The binder covers a patch of a RidA family protein where a helical surface meets neighbouring loops, mixing nonpolar side chains with arginines. All structures and outcomes here are computed, and none has been tested experimentally.

Target: MVSESSNDLIAVRPVGWARPAGLSYGMVGANRRHLSIAGQLGGATGTSAPSSRASFAQEFVRSLENVVAVVESAGGRPADIAALRVYVTSIDDFKAAQPEIAEAWRTLLGRHFPAITMVEVSALFERRARVEIEGTALLRMEG

Starting binder, 70 residues: MTLEELKKNLDDFLVMFSELHEDGSGDLSVFAFFNIGGEKKKEQQKFTAKFSESEDDEEILKLYVEAANK

Predicted complex (target, then binder):
């Protein structure tokens, strides 16, 4: 039975699995509208090339901000993000940027951790890009 | 630093970026965000935790304090 006052997605974890860090194994919500989120680059918009002067961390944060902007444009909240798929050109650069990314994550998503996949790719379609983030949100029914 | 001191100044913390081991333990990166006298600061600690320790925020903060004092 789902509480009538519940507004949040529910993180799912198989019995016996360790608590994950920085992600959820899955997210589920009842009575939701699906939002597909195209890959967001770290530019002024989600399809704009990043600034040539941006650090990797700044580019990552901007890409994440652009994901949130799409969610909010659809009337959702960052807490409605159910899944993120993160493409980076360097996992080492991501690891070096972790402190700045964690700070931005707290500001943008708080303690909300979607289901997340991160992979290293040889290149993104925009060749100046080092980060692209796509995702899925499960929005609350209009209220 | 003591657990009490940590809690007094702590605005929030995030547990992110783990590496799991075959014995069921994991290496955790924990990011703490502080407000000390109106000044905002951030710190990171890395440490290994067992499943039972990683399930409870209080136990994570104890491990954080232990790591910070080393």
């Amino acid at each position: 039975m789902v509480s009538e006052s519940s507004n949040d997605l529910i993180a799912v974890r198989p019995v016996g699995w360790a608590r994950p860090a920085g992600l959820s194994y899955g997210m589920v919500g009842a009575n939701r509208r699906h939002l597909s989120i195209a890959g967001q680059l770290g530019g002024a918009t989600g399809t704009s090339a990043p600034s040539s002067r941006a650090s990797f961390a700044q580019e990552f944060v901007r890409s994440l901000e652009n994901v949130v902007a799409v969610v909010e444009s659809a009337g959702g909240r960052p807490a409605d993000i159910a899944a993120l798929r993160v493409y980076v050109t360097s996992i080492d650069d991501f690891k070096a940027a972790q402190p700045e990314i964690a700070e931005a994550w707290r500001t943008l998503l708080g303690r909300h951790f979607p289901a997340i996949t991160m992979v290293e790719v040889s290149a993104l379609f925009e060749r100046r890009a080092r980060v692209e983030i796509e995702g899925t949100a499960l929005l609350r029914m209009e209220g | 630093m003591t657990l009490e001191e940590l809690k007094k100044n702590l605005d929030d913390f995030l547990v992110m970026f783990s590496e799991l081991h075959e014995d069921g333990s994991g290496d955790l990166s924990v990011f703490a965000f502080f407000n000390i006298g109106g000044e905002k600061k951030k710190e990171q600690q890395k440490f290994t935790a067992k499943f039972s320790e990683s399930e409870d925020d209080e136990e994570i903060l104890k491990l954080y304090v232990e790591a910070a004092n080393k």

Swapped residues belong to the binder, and the partners they touch belong to the target. Each mutant is made from, and compared with, the best design so far, called the reference.

## Mutant 1

How does Asp11Glu/Met16Phe/Ser18Asn/Ser54Leu affect recognition of the target? On the binder's first strand, Asp11 grazes Arg106, Met16 lies against Ala102, Trp105 and Phe113, and Ser18 brushes Ala21. Helical Ser54 makes a backbone hydrogen bond with Arg19.

Result: Predicted recognition improves, and this becomes the reference. Glu11 forms a salt bridge with Arg106, Phe16 rests on Gln98 and Ala102, and Asn18 hydrogen-bonds to Lys95 and Gln98. Leu54 only skims Arg19. The new polar links may help, though no swap is tested separately.

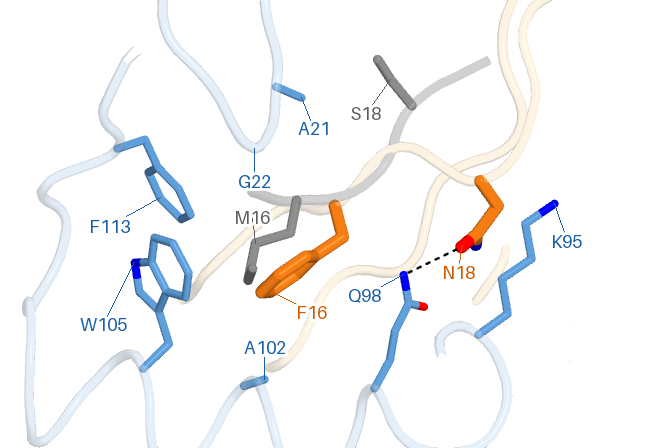
Met16Phe and Ser18Asn near target Lys95, Gln98 and Ala102, with old side chains gray, new ones orange and target residues blue. Only one of the repeated predictions is pictured each time, with dashes for its possible hydrogen bonds; the text goes by what most predictions agree on, which may be fewer bonds.

## Mutant 2

Does Ser52Glu make the association less stable? Helical Ser52 has no lasting target contact.

Result: Yes, predicted stability falls sharply, and no reliable binding arrangement emerges. The contacts do not explain why.

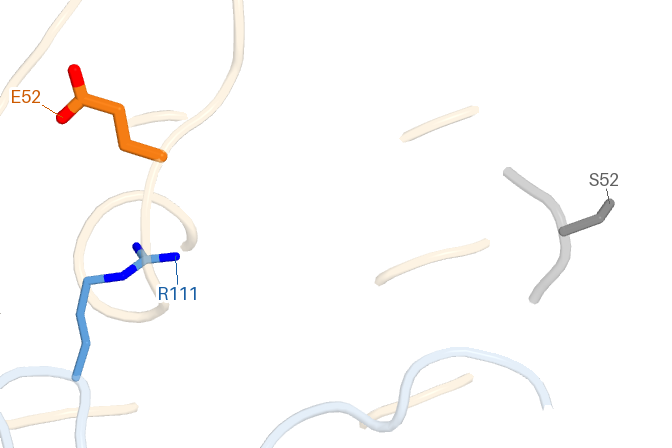
Ser52Glu overlaid on the earlier pose, with target Arg111.

## Mutant 3

Would dropping Glu11Trp mean missing a better binder? Glu11 pairs with Arg106.

Result: No, predicted binding declines steeply, leaving placement uncertain. Bulky, neutral tryptophan cannot keep the salt bridge, a likely cost.

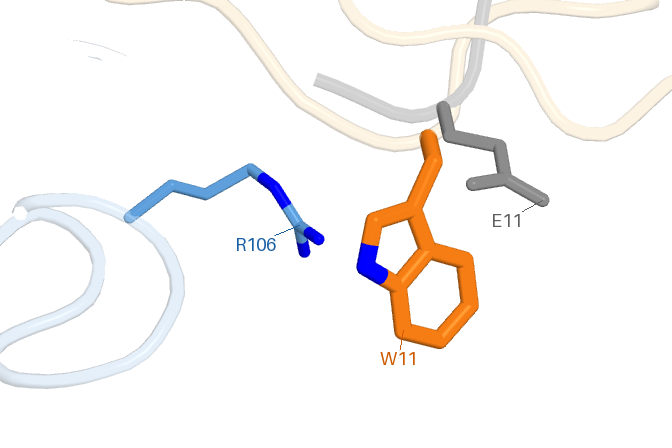
Glu11Trp beside target Arg106.

## Mutant 4

Does Phe13Asp/Phe16Tyr/Phe17Leu tighten or loosen the modelled complex? Along the first strand, Phe13 meets Arg111 through packing and a backbone hydrogen bond, Phe16 touches Gln98 and Ala102, and Phe17 touches Ala21.

Result: The modelled complex loosens greatly, with no dependable pose. Losing two aromatic rings and adding a hydroxyl to a third may disrupt packing.

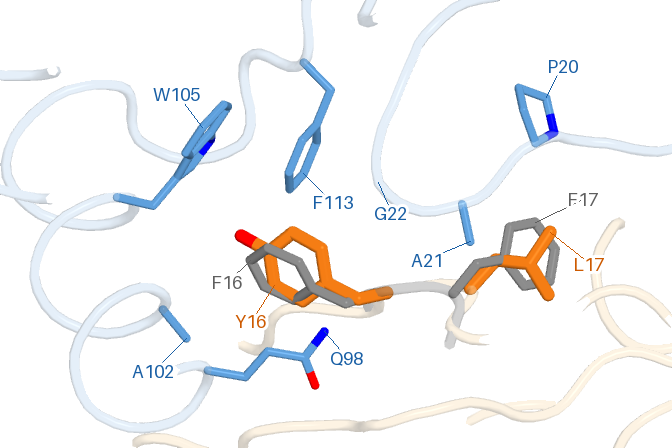
Phe16Tyr and Phe17Leu overlaid on the earlier pose, near target Ala21, Gln98 and Ala102.

## Mutant 5

Is the binder improved by Phe13Ser? Phe13 lies against Arg111.

Result: It appears not; predicted binding worsens and the pose becomes doubtful. Serine keeps the backbone's hydrogen-bonding groups, so the missing ring is the likelier cause.

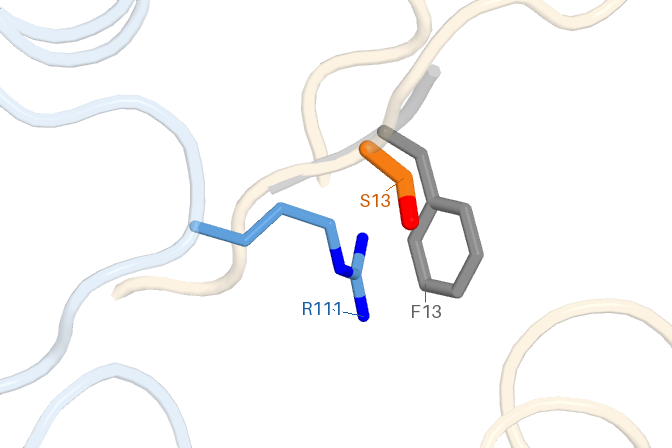
Phe13Ser beside target Arg111.

## Mutant 6

What does Asp57Glu do to recognition? Asp57, in the binder's third helix, bridges both Arg19 and Arg111.

Result: Predicted recognition suffers. Glu57 pairs only with Arg111, and binder Phe13 stops packing there. The charge is unchanged, so the extra length may suit the double bridge less well.

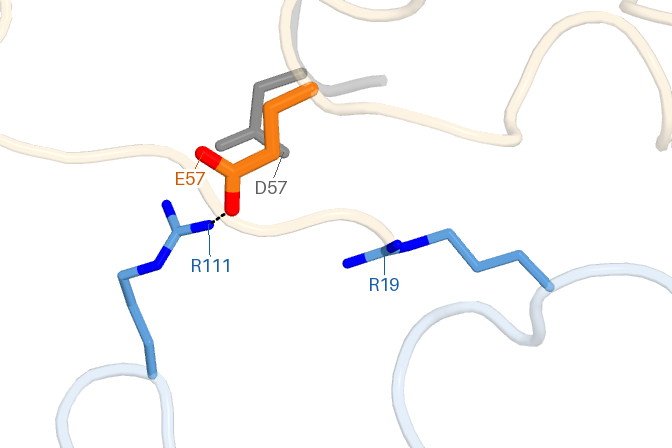
Asp57Glu with target Arg19 and Arg111.

## Mutant 7

Does Ile60Pro destabilise the association? Ile60, also in the third helix, just reaches Arg19.

Result: Yes, the predicted association is far less stable, with no trustworthy pose. Proline lacks the amide hydrogen that helices rely on, so it may distort the binder.

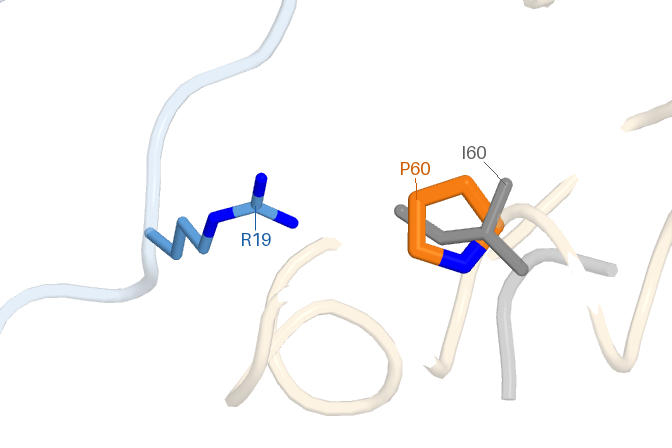
Ile60Pro near target Arg19.

## Mutant 8

Would skipping Glu11Met/Val15Ile/Glu55Lys mean overlooking a better binder? Glu11 bridges Arg106. Strand residue Val15 touches Ala21 and bonds backbone to backbone with Gly22. Helical Glu55 pairs with Arg13 and hydrogen-bonds to Arg19's backbone.

Result: No, predicted binding is much poorer and placement is unresolved. Removing two acids and adding a lysine near arginines probably hurts, while Ile15's share is unknown.

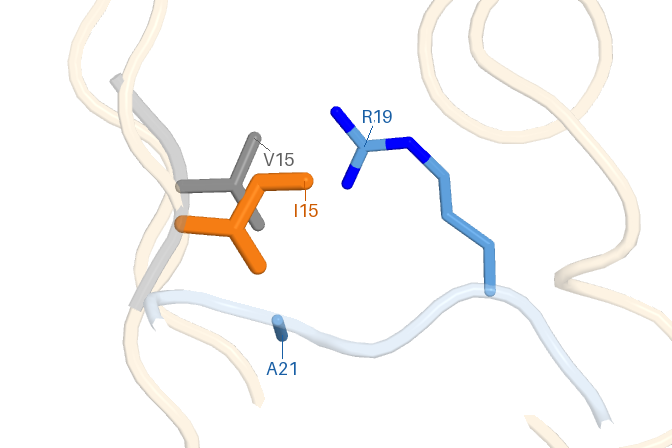
Val15Ile near target Arg19 and Ala21.

## Mutant 9

In the model, does Phe13Glu/Phe17Met/Phe33Asp/Lys42Tyr tighten or loosen the complex? Phe13 contacts Arg111, and Phe17 contacts Ala21. Second-strand Phe33 covers Ala102, Glu103 and Arg106. Third-strand Lys42 bridges Glu103 and bonds to Pro99's backbone.

Result: It loosens the modelled complex severely, leaving no convincing arrangement. Three phenylalanines go at once, and Asp33 could repel Glu103.

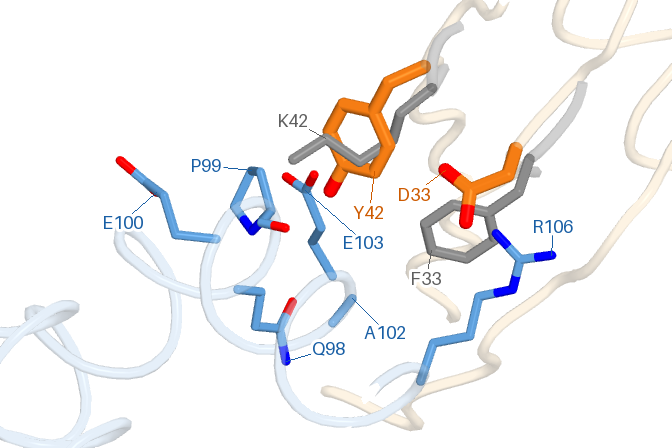
Lys42Tyr and Phe33Asp overlaid on the earlier pose, near target Pro99, Glu103 and Arg106.

## Mutant 10

Does Glu11Asp/Asp12Leu/Phe31Trp improve the binder? Glu11 pairs with Arg106, its neighbour Asp12 bridges Arg106 and Arg111, and second-strand Phe31 sits on Gln98, Pro99 and Ala102.

Result: Apparently not; predicted binding is far worse, without a reliable pose. Leucine cannot replace Asp12's salt bridges, the shorter Asp11 may fall short of Arg106, and tryptophan may crowd the helix.

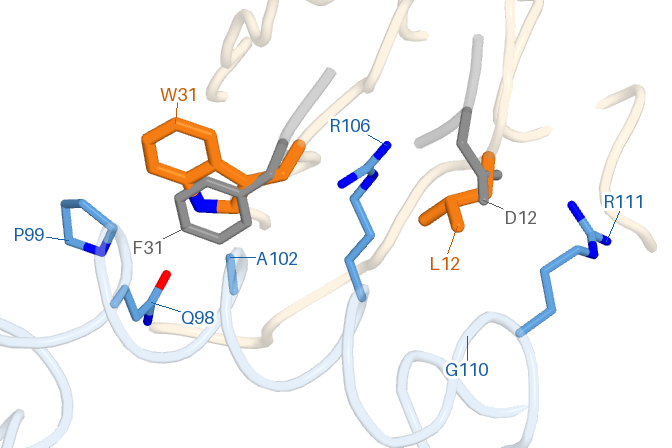
Asp12Leu and Phe31Trp near target Pro99, Ala102, Arg106 and Arg111.

## Mutant 11

How does Gly26Ala affect recognition? Gly26, in the second strand, makes no persistent target contact.

Result: Predicted recognition improves, giving a new reference. Ala26 also stays clear of the target, but binder Phe16 now reaches Gly22 and Phe113, and Lys42 packs against Glu103. Replacing flexible glycine may steady the sheet.

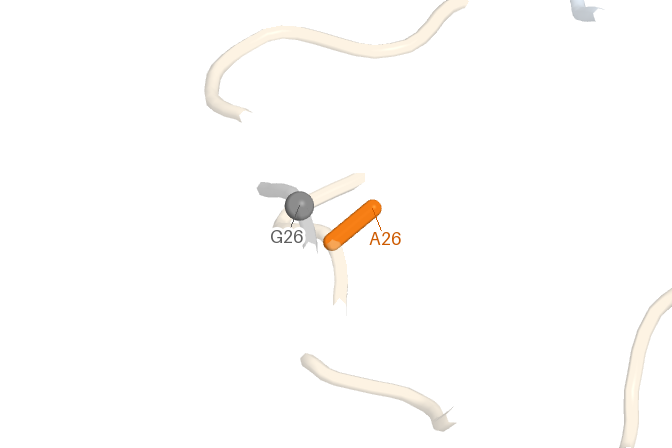
Gly26Ala, with no target residue close enough to draw.

## Mutant 12

Is the association less stable with Phe13Asn/Phe33Glu/Gln44Tyr/Leu54Ala? Phe13 contacts Arg111, and Phe33 contacts Glu103 and Arg106. Third-strand Gln44 grazes Pro99, and Leu54 grazes Arg19.

Result: Yes, predicted stability drops heavily and the binder's position is uncertain. Trading two packing rings for polar side chains is a plausible cause.

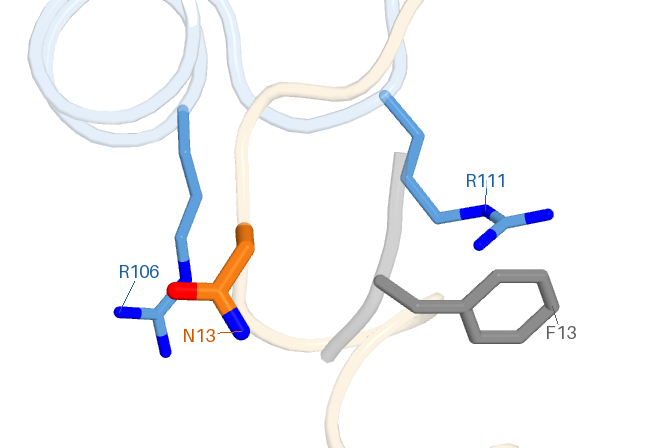
Phe13Asn overlaid on the earlier pose, near target Arg106 and Arg111.

## Mutant 13

Would dropping Leu10Met/Leu28Val/Lys42Leu/Phe51Leu mean missing a better binder? Loop residue Leu10 and strand residue Leu28 lack steady target contacts. Lys42 engages Pro99 and Glu103, and helical Phe51 touches Ala18.

Result: Yes, it is predicted to bind better and becomes the reference. Leu42 rests on Pro99, Leu51 keeps Ala18, and binder Glu55 gains packing on Arg19. Met10 and Val28 stay off the interface. Nonpolar contact with proline may compensate for the lost salt bridge, but credit cannot be divided.

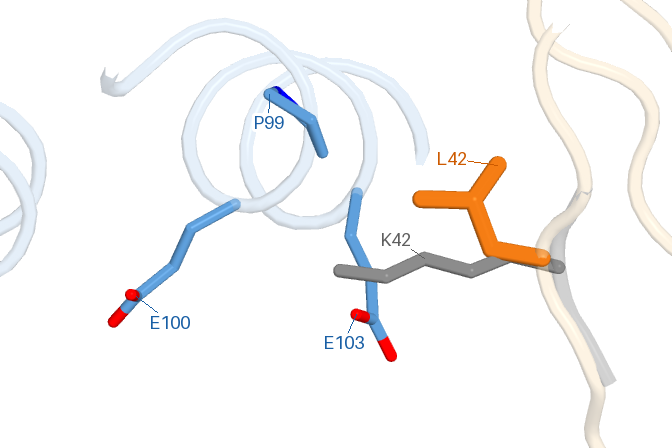
Lys42Leu near target Pro99 and Glu103.

## Mutant 14

Does Glu11Ile/Leu14Gln/Asn18Ser/Phe31Val tighten or loosen the modelled complex? Glu11 bridges Arg106, and first-strand Leu14 nestles among Ala102, Trp105, Arg106, Arg111 and Phe113. Asn18 bonds to Lys95 and Gln98, while Phe31 covers Gln98, Pro99 and Ala102.

Result: The modelled complex loosens greatly. Ile11 merely brushes Arg106, Gln14 keeps only Ala102 and Phe113, and Ser18 and Val31 both lose Gln98. Gln14 gains a hydrogen bond to Ala102's backbone, but this seems poor compensation for the lost packing and charge pairing.

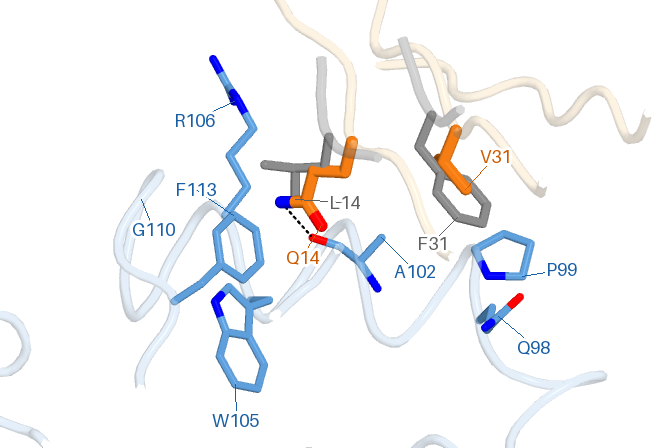
Leu14Gln and Phe31Val near target Gln98, Ala102, Trp105 and Phe113.

## Mutant 15

Is the binder improved by Leu20Phe/Asp57Glu/Glu59Thr? First-strand Leu20 and helical Glu59 have no sustained target contact, while Asp57 bridges Arg19 and Arg111.

Result: It appears so; predicted binding improves, and this becomes the reference. Phe20 reaches Leu23, Glu57 keeps only Arg111, and Thr59 makes no steady contact. Binder Phe16 gains Gln98, Ile101 and Trp105, although Val15 loses its backbone bond to Gly22. Since Asp57Glu was unfavourable alone, the added aromatic packing may outweigh its cost.

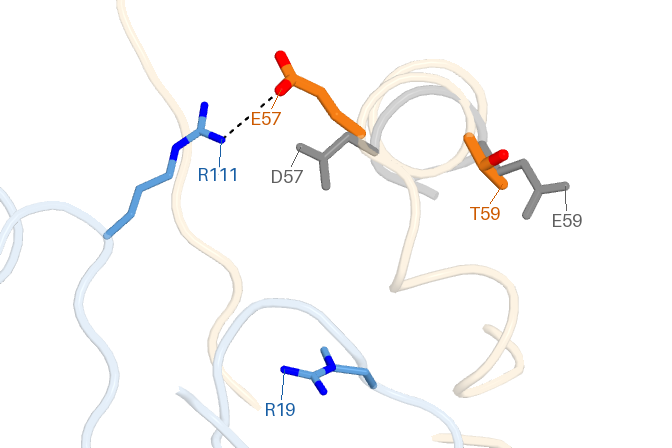
Asp57Glu and Glu59Thr with target Arg19 and Arg111.

## Mutant 16

What does Glu11Lys/Phe33Leu/Ser52Ala/Ile60Phe do to recognition? Glu11 pairs with Arg106, and Phe33 covers Ala102, Glu103 and Arg106. Ser52 skims Ala18, and Ile60 skims Ala21.

Result: Predicted recognition suffers badly, and no credible pose remains. Lys11 would face a like charge in Arg106, though the other swaps may contribute.

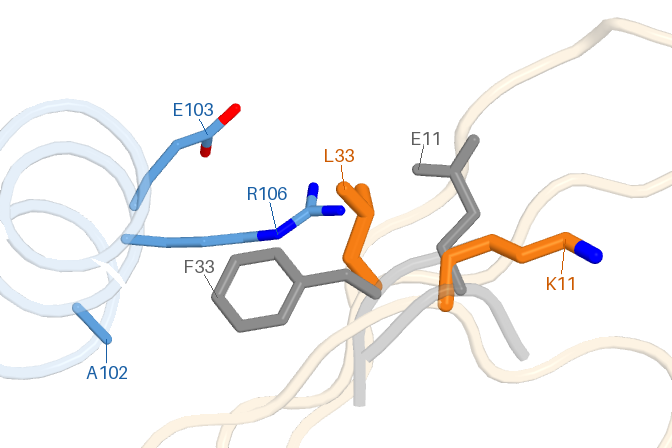
Phe33Leu and Glu11Lys overlaid on the earlier pose, near target Ala102, Glu103 and Arg106.

## Mutant 17

Does Phe16Asp/Phe17Leu/Phe33Glu/Glu55Asp make the association less stable? Phe16 sits among Gln98, Ile101, Ala102, Trp105 and Phe113, and Phe17 lies along Pro20, Gly22 and Leu23. Phe33 covers Ala102, Glu103 and Arg106, while Glu55 contacts Ala18 and Arg19.

Result: Yes, predicted stability falls sharply, leaving placement doubtful. Burying a charged Asp16 in mostly nonpolar surroundings is probably costly, and Glu33 could repel Glu103.

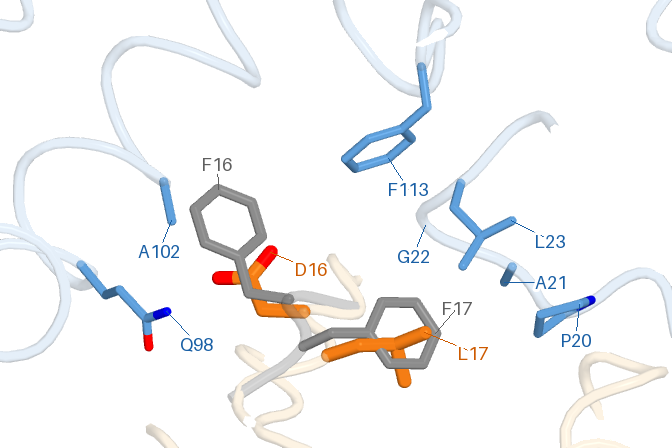
Phe16Asp and Phe17Leu overlaid on the earlier pose, near target Pro20, Leu23, Ala102 and Phe113.

## Mutant 18

Would skipping Asp12Gln/Phe17Leu/Leu54Phe mean overlooking a better binder? Asp12 bridges Arg106 and Arg111, and Phe17 lines the loop from Pro20 to Leu23. Leu54 touches Pro20 and bonds backbone to backbone with Ala21.

Result: No, predicted binding declines steeply, with no dependable arrangement. Neutral glutamine forfeits the salt bridges, and the other swaps may disturb the fit against the loop.

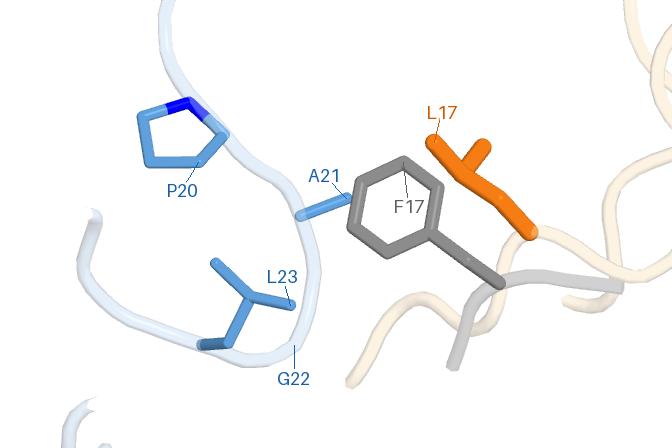
Phe17Leu near target Pro20, Gly22 and Leu23.

## What the target wants

The best design is mutant 15, which carries forward the swaps of mutants 1, 11 and 13. It has a confidently modelled interface and is predicted to bind far better than the starting binder.

Final binder: MTLEELKKNMEDFLVFFNEFHEDGSADVSVFAFFNIGGEKKLEQQKFTAKLSELEDEETILKLYVEAANK

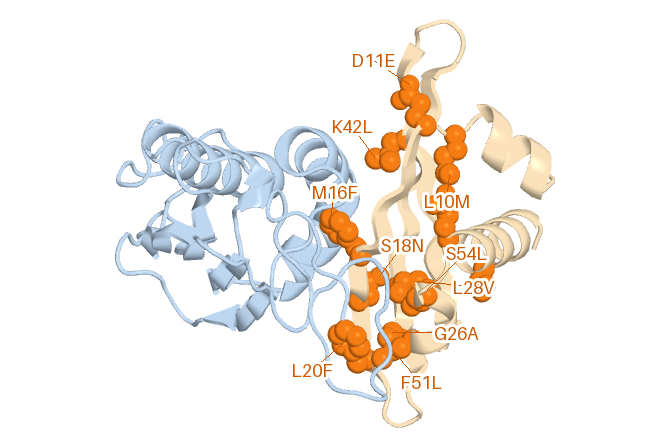
The whole final complex, with the target pale blue, the binder pale orange and side chains that differ from the start as orange spheres.

The predictions favour a binder whose first strand carries much of the interface. Nonpolar Leu14 and Phe16 fill the patch around target Ala102, Trp105 and Phe113, and Phe13 lays a ring against target Arg111. Binder Phe31, Phe33 and Leu42 cover the helix from Gln98 to Arg106, while Phe17, Phe20, Leu51 and Leu54 meet the loop around target Pro20 and Leu23.

Around this packing, the models favour acids facing arginines: binder Glu11 and Asp12 for target Arg106, and Asp12 and an acid at 57 for Arg111. At 57, aspartate fares better in the only direct comparison. Binder Glu55 engages target Arg19, and Asn18 adds hydrogen bonds to Lys95 and Gln98.

The predictions argue against removing those acids, making the packing residues small or polar, and placing proline at 60, though much of this evidence comes from combined swaps. Positions without steady contacts matter too: the models favour alanine over glycine at 26, and serine over glutamate at 52.